User: What surface does this minibinder cover on its target, the ribosomal processing cysteine protease Prp from Brachyspira?

Target: MASLVYIVYNSDSIMKCITVEGHAGIKKSGEGYEVCIALSILAQAMYKALIHTVGKKFLKYKTDDGLLSLELINIDKLDADKKKEYELVSNGYLIGIKSLIKEYPDFIKYKEEYKNGT

Starting binder: DENRKKLRFFAKLLADRFRDVLPKIKNKKKIIRIFLTALLGFAKGYKVKVEEVLSFFSEVIAEVASDEEIEEIADEVFSEDFEDLLSELEDDD

Predicted complex (target, then binder):
């Protein structure tokens, strides 16, 4: 009964992808449900902010029952100023997400990877 | 300035969602702390003064939290351990 937060960074420590899993079938009350809501709010706000920052053509966003996924695409076509602002914006929301993980360690499992490539 | 406008825009996207949900949450203190933590992350990135963040934070949550709760959360967020967390995400200025 734990949510999973999985982040993939590229070699420059830029968030390439974030996945939030474990919303489906969760009881609609209690601390696990509240954590799930807070994660969803943070991820959705981040997506809207990143649309404003780089535009939809640079983002891949999926929501499904119990799954939320956000990915930066076409990074080689993103100019340096936009790429730098993407980092600032995403890191702000990631600080919130990581704080949530720290506050609710029994309800959230966290994994991160660093991968080479574009 | 431009950096304050950007902070307010991104913070408002988050604040609107938290304002809708906070009355339904039993353990409001932890969730409000997380919201303030994200705002402080933006303030560091956009080099906005902490006092301005606290003013905005207070405006957003005034309907769902008392002034005492706001001050208690602010004191916790400015703890030495929290500053260490923020520094883990530090980039060169």
């Amino acid at each position: 009964m734990a949510s999973l937060v999985y982040i993939v960074y590229n070699s420059d420590s830029i968030m390439k992808c974030i996945t939030v899993e474990g919303h489906a079938g969760i009881k609609k009350s209690g601390e696990g449900y509240e954590v799930c809501i807070a994660l969803s709010i943070l991820a959705q706000a981040m997506y809207k902010a990143l649309i404003h920052t780089v535009g939809k053509k640079f983002l891949k966003y999926k929501t499904d029952d119990g799954l939320l996924s956000l990915e930066l695409i076409n990074i080689d076509k993103l100019d340096a100023d936009k790429k730098k602002e993407y980092e600032l914006v995403s890191n702000g929301y990631l600080i919130g997400i990581k704080s949530l993980i720290k506050e609710y360690p029994d309800f959230i499992k966290y994994k991160e990877e660093y991968k080479n490539g574009t | 300035d431009e950096n304050r406008k950007k902070l307010r825009f991104f913070a408002k996207l988050l604040a609107d969602r938290f304002r809708d949900v906070l009355p339904k949450i039993k353990n409001k203190k932890k969730i409000i702390r997380i919201f303030l933590t994200a705002l402080l992350g933006f303030a560091k990135g956009y080099k906005v003064k902490v006092e301005e963040v606290l003013s905005f934070f207070s405006e957003v949550i005034a309907e769902v939290a008392s002034d005492e709760e706001i001050e208690e959360i602010a004191d916790e967020v400015f703890s030495e351990d929290f500053e260490d967390l923020l520094s883990e995400l530090e980039d060169d200025d």

Model: It covers a mostly helical surface. The binder's first helix lies along target Ile37 to His52, and its second runs along target Glu85 to Tyr104. All the complexes here are computed models, so structures and binding outcomes are predictions, not measurements.

User: Binder Phe9 touches target His52, Phe10 meets target Ala49, Val89 and Tyr93, and Leu14 meets target Ile41, Leu42, Ala45 and Tyr93. Would a Phe9Gln, Phe10His, Leu14Phe variant beat the starting design?

Model: Probably not; it is predicted to fall short. Gln9 finds no steady partner, His10 only grazes Ala49, and Phe14 loses Tyr93. Thinner hydrophobic packing may explain it. The start remains the working design.

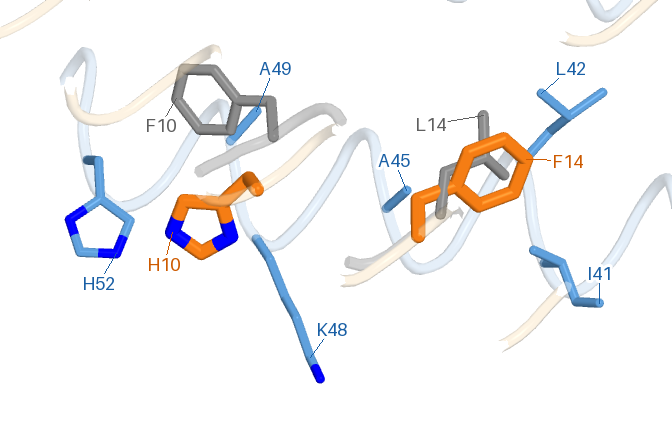
Phe10His and Leu14Phe near target Ile41, Ala45 and Ala49, with old side chains gray, new ones orange and target residues blue. Only one of the repeated predictions is pictured each time, with dashes for its possible hydrogen bonds; the text counts only contacts that most of the models share.

User: Does binding get better or worse with Phe9Ser alone, replacing that ring against target His52?

Model: Much worse, most likely. The model cannot place the binder reliably. Serine is small and polar, which suggests that His52 needs a larger nonpolar neighbor.

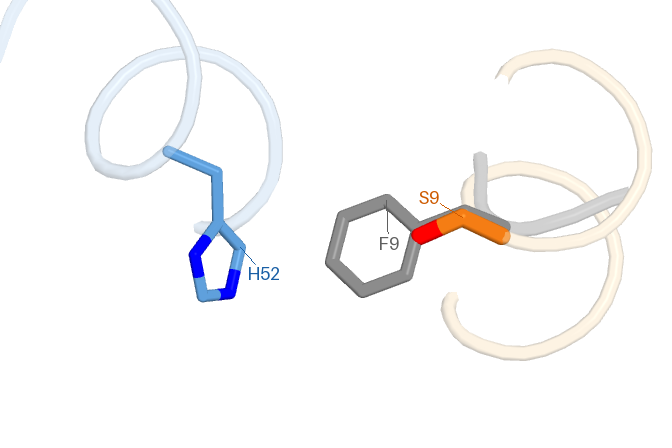
Phe9Ser beside target His52.

User: Binder Asp93, at the chain's end, has no steady target contact. Does Asp93Asn help or hurt?

Model: Neither, by prediction. Asn93 gains a backbone hydrogen bond with target Tyr114, but a bond from a presumably mobile tail may count for little. The working design stays.

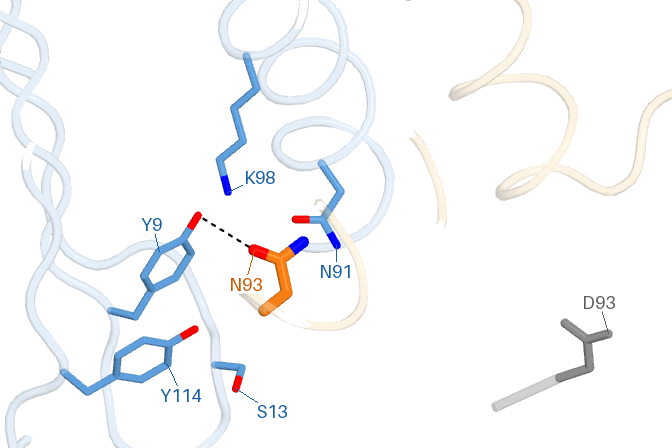
Asp93Asn near target Lys98 and Tyr114.

User: Binder Ile25, in a loop, rests against target Glu34. How does Ile25Ala affect recognition?

Model: Predicted recognition suffers badly, and no dependable pose emerges. Isoleucine's bulk may brace the loop against Glu34 in a way alanine's methyl group cannot.

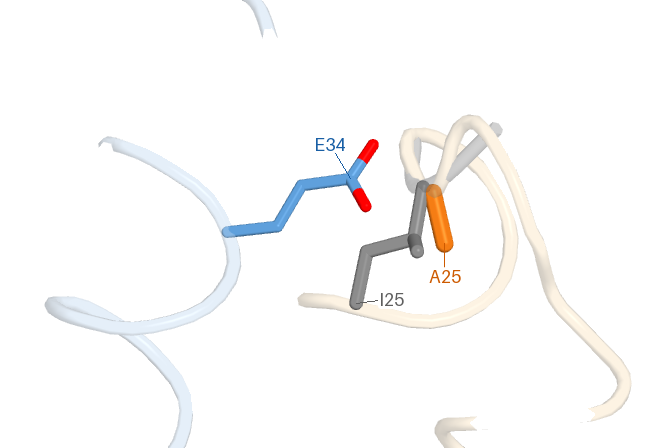
Ile25Ala beside target Glu34.

User: Binder Val21 touches target Ile37 and Ile41, Ile34 touches target Gly96 and Leu100, and Leu89 touches target Ile95. Suppose Val21Trp, Ile34Trp and Leu89Tyr were present. Would the binder be poorer?

Model: Yes, far poorer in the prediction, with its placement uncertain. Three large rings may crowd sites fitted to aliphatic side chains, though none can be blamed individually.

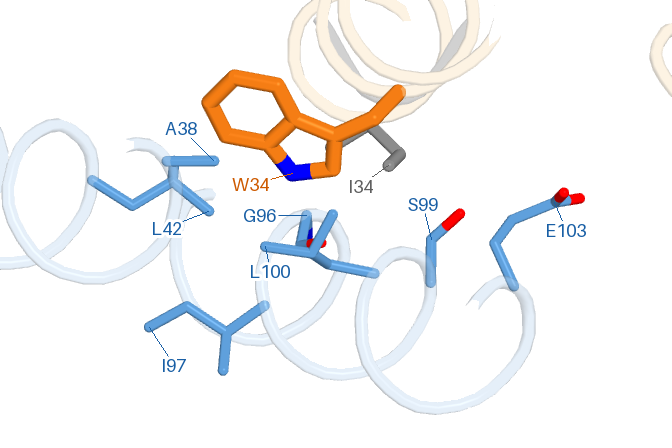
Ile34Trp near target Gly96, Ser99 and Leu100.

User: Binder Arg17 lies on target Ile41, Arg33 pairs with target Glu103, and Ile34 sits by target Leu100. Is my colleague right that Arg17Tyr, Arg33Glu and Ile34Trp together weaken binding?

Model: The prediction agrees, by a wide margin, and yields no trustworthy pose. Glu33 would turn a salt bridge into repulsion, and Trp34 may be too bulky.

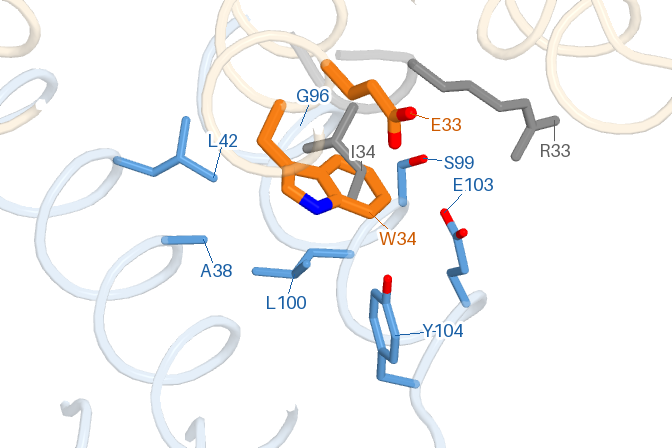
Ile34Trp and Arg33Glu near target Leu100 and Glu103.

User: Binder Phe9 meets target His52, Ile34 meets target Gly96 and Leu100, and Leu86 has no steady partner. Would Phe9Tyr, Ile34Leu and Leu86Val beat the working design?

Model: Probably not; the variant is expected to fall far short. It has no reliable pose, so contacts cannot explain why such conservative substitutions cost so much.

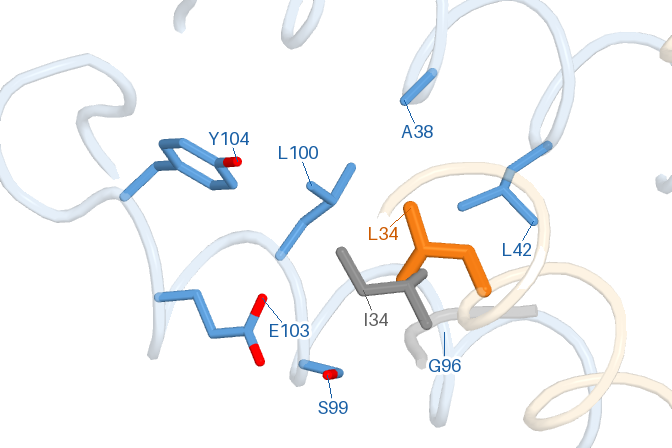
Ile34Leu near target Gly96 and Leu100.

User: Binder Ala38 grazes target Gly92 and Gly96, while Leu85 and Asp92 make no lasting contact. Is binding better or worse with Ala38Thr, Leu85Phe and Asp92Arg?

Model: Better, most likely, and this becomes the working design. Thr38 settles against Gly96, Phe85 spreads over target Ile95, Lys98 and Ser99, and Arg92 brushes target Asn91. Glycine leaves room for a larger neighbor, and a ring can cover isoleucine and lysine's carbon stem, so added packing plausibly explains the shared gain.

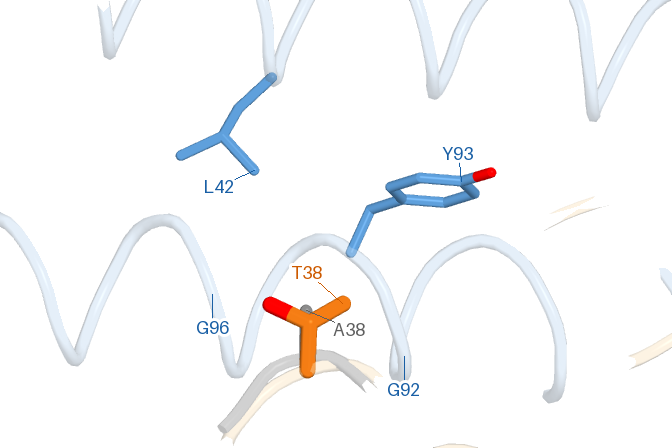
Ala38Thr near target Gly92 and Gly96.

User: Binder Lys6 forms a salt bridge with target Glu85, Lys26 has a backbone hydrogen bond with target Glu34, and Tyr46 touches target Leu88. Do Lys6His, Lys26Arg and Tyr46Met help or hurt?

Model: They are predicted to hurt, so the working design stands. Arg26 and Met46 preserve their contacts, but His6 hardly reaches Glu85. Losing that charge pair is a plausible cause, as histidine is shorter and mostly neutral.

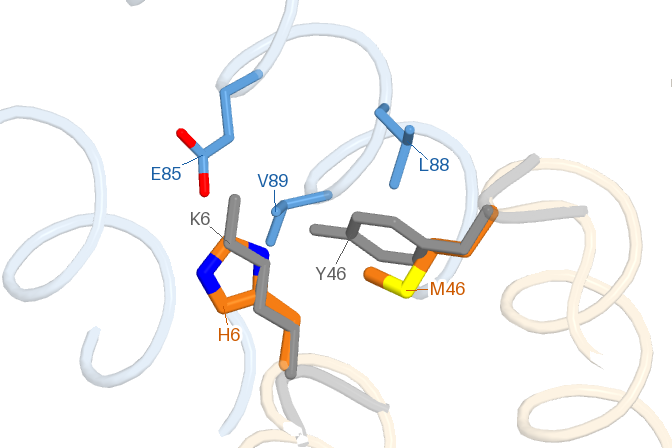
Tyr46Met and Lys6His near target Glu85 and Leu88.

User: Binder Phe42 lies against target Val89, Gly92 and Tyr93. What does Phe42Trp do to recognition?

Model: Predicted recognition improves greatly, making this the working design. Trp42 still covers Val89 and Gly92, and adds a hydrogen bond to Val89's backbone. Its indole offers a broad face and an NH donor that phenylalanine lacks, which probably suits this spot. The binder's first helix also shifts contacts, gaining target Thr53 while loosening from Ile41 and Leu42.

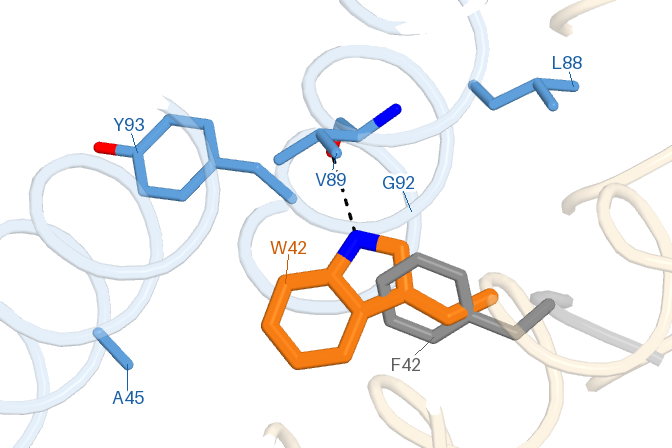
Phe42Trp near target Val89, Gly92 and Tyr93.

User: Binder Lys30 pairs with target Glu31, bonds to target Glu103's backbone and leans on target Tyr104. Suppose Lys30Arg were present. Would the binder be poorer?

Model: No, it is predicted to be about as good, and Lys30 stays. Arginine forms salt bridges with both glutamates but loses the backbone bond, perhaps an even trade.

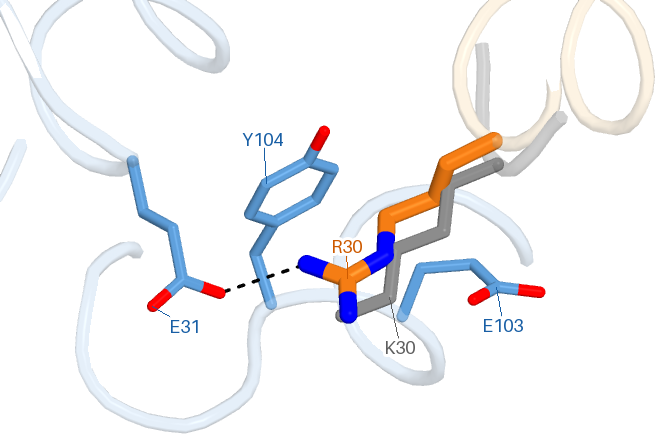
Lys30Arg near target Glu31, Glu103 and Tyr104.

User: Binder Phe10 now touches target Ala49, Thr53 and Val89, Val21 touches target Ile37, and Leu89 touches target Asn91, Leu94 and Ile95. My colleague thinks Phe10Gln, Val21Ala and Leu89Val weaken binding. Is that true?

Model: Yes, the predicted loss is large. Gln10 keeps only Val89, Ala21 shifts to target Ile41, and Val89 of the binder loses steady contact. Smaller or more polar side chains seem to leave these hydrophobic patches undercovered.

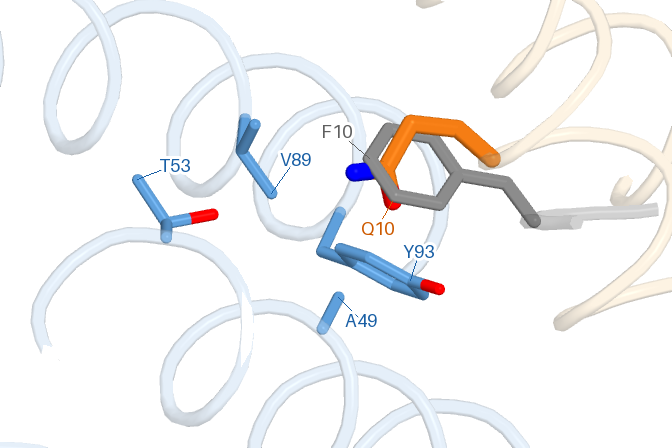
Phe10Gln near target Ala49, Thr53 and Val89.

User: Binder Phe9 still meets target His52, Arg33 pairs with target Glu103, and Asp93 has no steady partner. Would Phe9Leu, Arg33Lys and Asp93Asn beat the working design?

Model: Most likely, yes, and all three carry forward. Leu9 keeps His52, Lys33 keeps the salt bridge, and Asn93 makes no lasting contact. Elsewhere, binder Asp16 gains a salt bridge with target Lys48 and Phe35 reaches target Ala38. These adjustments may help, but no single substitution can take the credit.

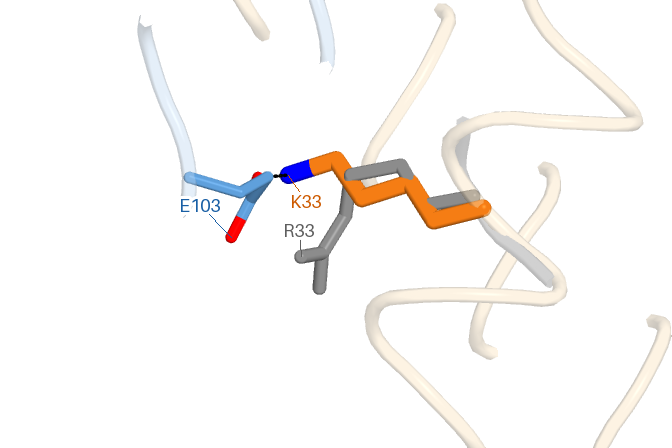
Arg33Lys beside target Glu103.

User: Binder Ile34 now contacts target Ser99, Leu100, Glu103 and Tyr104. Binder Tyr46 bonds to target Glu85 and touches Leu88 and Val89, while binder Leu89 covers target Asn91, Leu94 and Ile95. Is binding better or worse with Ile34Gly, Tyr46Ile and Leu89Ile?

Model: Far worse, most likely, with no convincing pose. Glycine removes a packing side chain and may loosen the helix, while Ile46 lacks tyrosine's hydrogen-bonding hydroxyl.

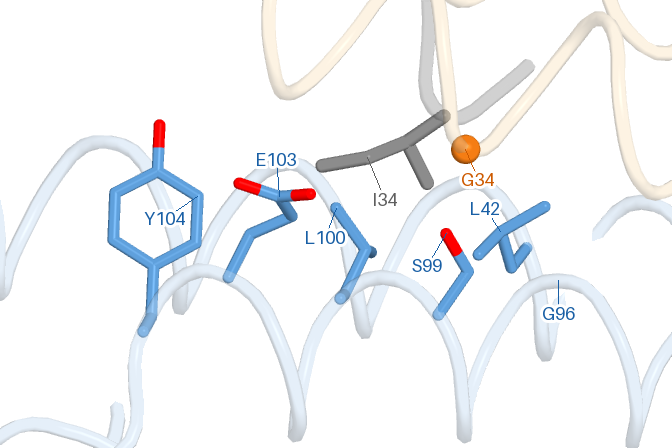
Ile34Gly near target Ser99, Leu100 and Tyr104.

User: Binder Val21 touches target Ile37 and Ile41, Lys30 pairs with target Glu31, and Gly45 skims target Leu88. Do Val21Ile, Lys30Asn and Gly45Leu help or hurt?

Model: They hurt severely in the prediction, leaving the pose unresolved. Asn30 cannot form the salt bridge, and the two enlarged side chains may lack room.

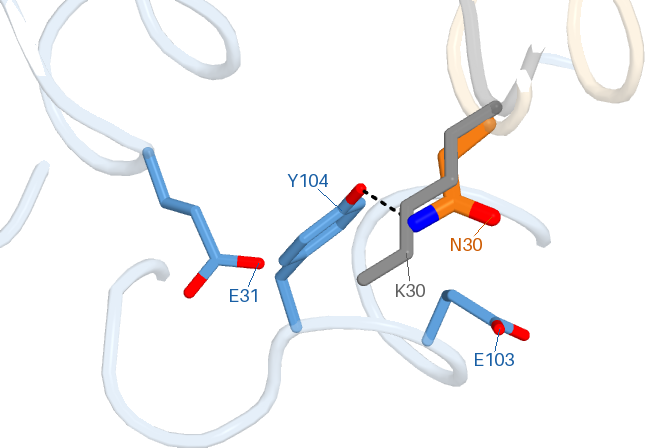
Lys30Asn near target Glu31, Glu103 and Tyr104.

User: How does Ile34Leu alone affect recognition, with binder Ile34 lying against target Ser99, Leu100, Glu103 and Tyr104?

Model: Predicted recognition suffers, so Ile34 stays. Leucine keeps Leu100 but trades the other three for target Leu42 and Gly96, and binder Asp16 loses its salt bridge with target Lys48. The two side chains are the same size, so branching position probably matters here.

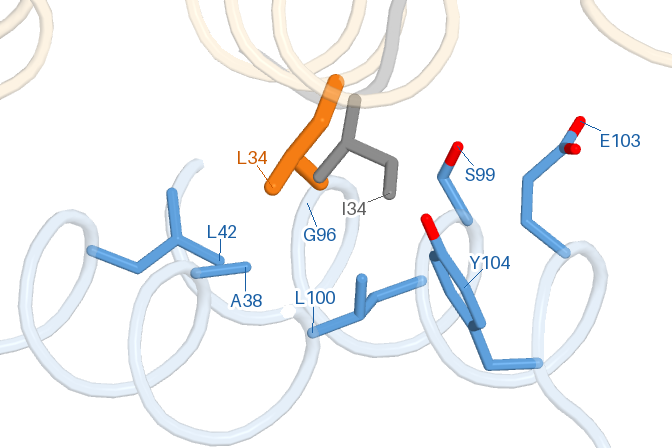
Ile34Leu near target Leu42, Gly96 and Leu100.

User: Binder Phe10 covers target Ala49, Thr53 and Val89, Phe85 covers target Ile95, Lys98, Ser99 and Lys102, and Glu88 pairs with that Lys98. Suppose Phe10Gln, Phe85Ala and Glu88Phe were present. Would the binder be poorer?

Model: Yes, it is expected to be much poorer. Gln10 and Ala85 make only glancing contacts. Phe88 packs against Ile95 and Lys98, but apparently cannot make up for two lost rings and a salt bridge.

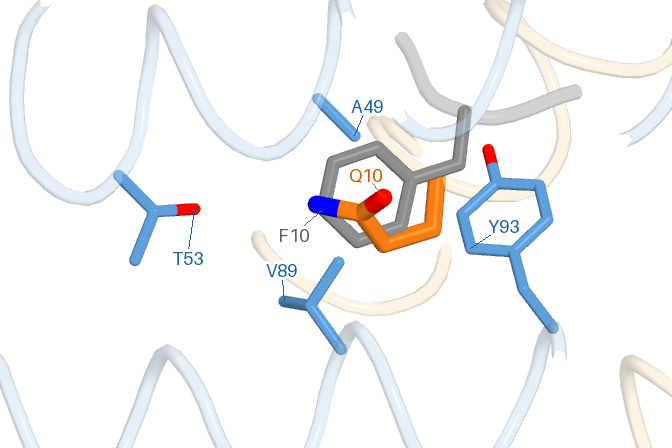
Phe10Gln near target Ala49, Val89 and Tyr93.

User: Binder Lys30 still engages target Glu31, Glu103 and Tyr104. Is my colleague right that Lys30Arg weakens the current working design?

Model: No, predicted binding is comparable, and lysine stays. Arginine pairs with both glutamates and this time keeps the backbone bond, yet brings no clear gain. Either long, positive side chain seems sufficient.

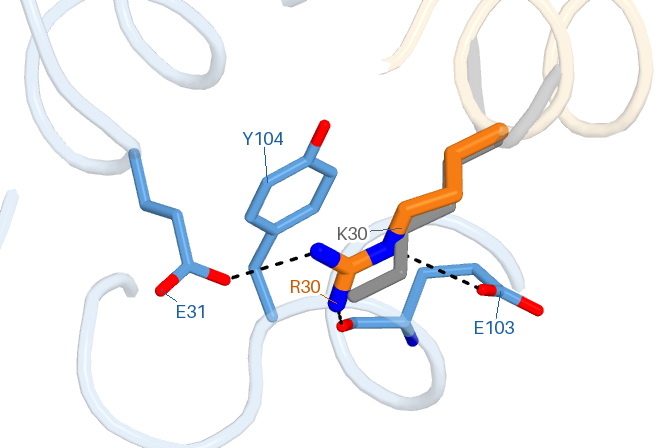
Lys30Arg near target Glu31, Glu103 and Tyr104.

User: Binder Leu14 touches target Ala45, Lys30 pairs with target Glu31, and Phe85 covers target Ile95, Lys98, Ser99 and Lys102. Would Leu14Val, Lys30Phe and Phe85His beat the working design?

Model: Probably not; the predicted shortfall is large. Val14 keeps Ala45. Phe30 packs on target Glu34, Val35, Leu100 and Tyr104 but gives up the salt bridge, and the more polar His85 makes no steady contact. Both losses probably contribute.

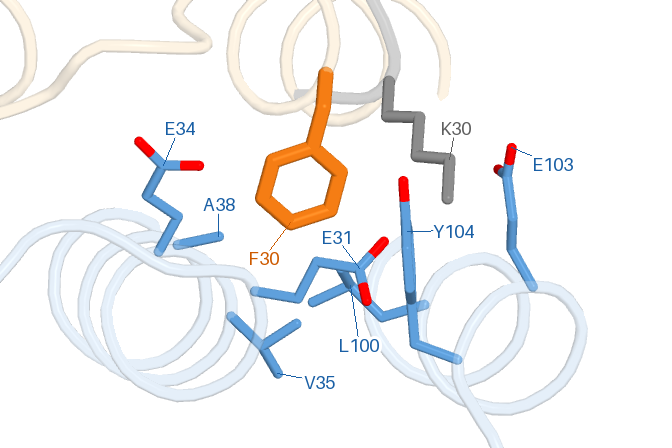
Lys30Phe near target Glu31, Val35 and Tyr104.

User: Which design comes out best overall?

Model: The one carrying Phe9Leu, Arg33Lys, Ala38Thr, Phe42Trp, Leu85Phe, Asp92Arg and Asp93Asn. Its modelled interface is confident, and it is predicted to bind far better than the start.

Final binder: DENRKKLRLFAKLLADRFRDVLPKIKNKKKIIKIFLTTLLGWAKGYKVKVEEVLSFFSEVIAEVASDEEIEEIADEVFSEDFEDFLSELEDRN

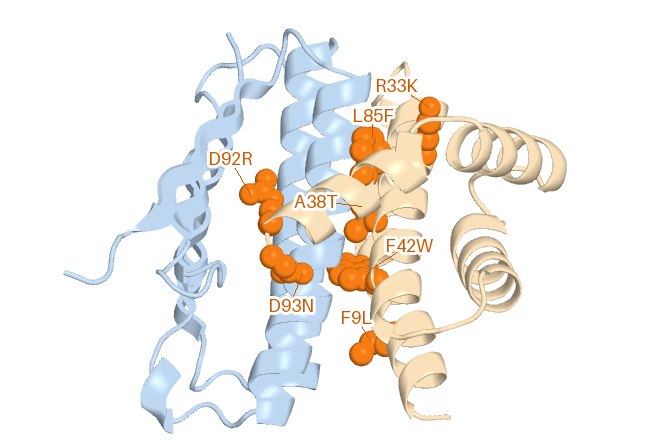
The final complex, with the target pale blue, the binder pale orange and side chains that differ from the start as orange spheres.

User: What does this target want from a binder?

Model: The predictions favor well-fitted hydrophobic side chains bordered by complementary charges. Single substitutions give the clearest evidence: tryptophan at binder position 42, packing on and hydrogen bonding to target Val89; isoleucine at 34 against target Leu100 and Tyr104; isoleucine at 25 against target Glu34; and a sizeable nonpolar residue at 9 against target His52. Lysine and arginine serve equally at 30, near target Glu31.

Combined variants suggest, less firmly, binder Phe10 over target Ala49 and Val89, Thr38 against target Gly96, and Phe85 and Leu89 around target Ile95. They also favor positive charges at binder positions 6 and 33, facing target Glu85 and Glu103.

The predictions argue against small or polar replacements at the packing positions, and against removing or reversing those charges. Extra bulk is no general remedy either: it suits binder position 42, but every variant that enlarges 21 or 34 fares badly.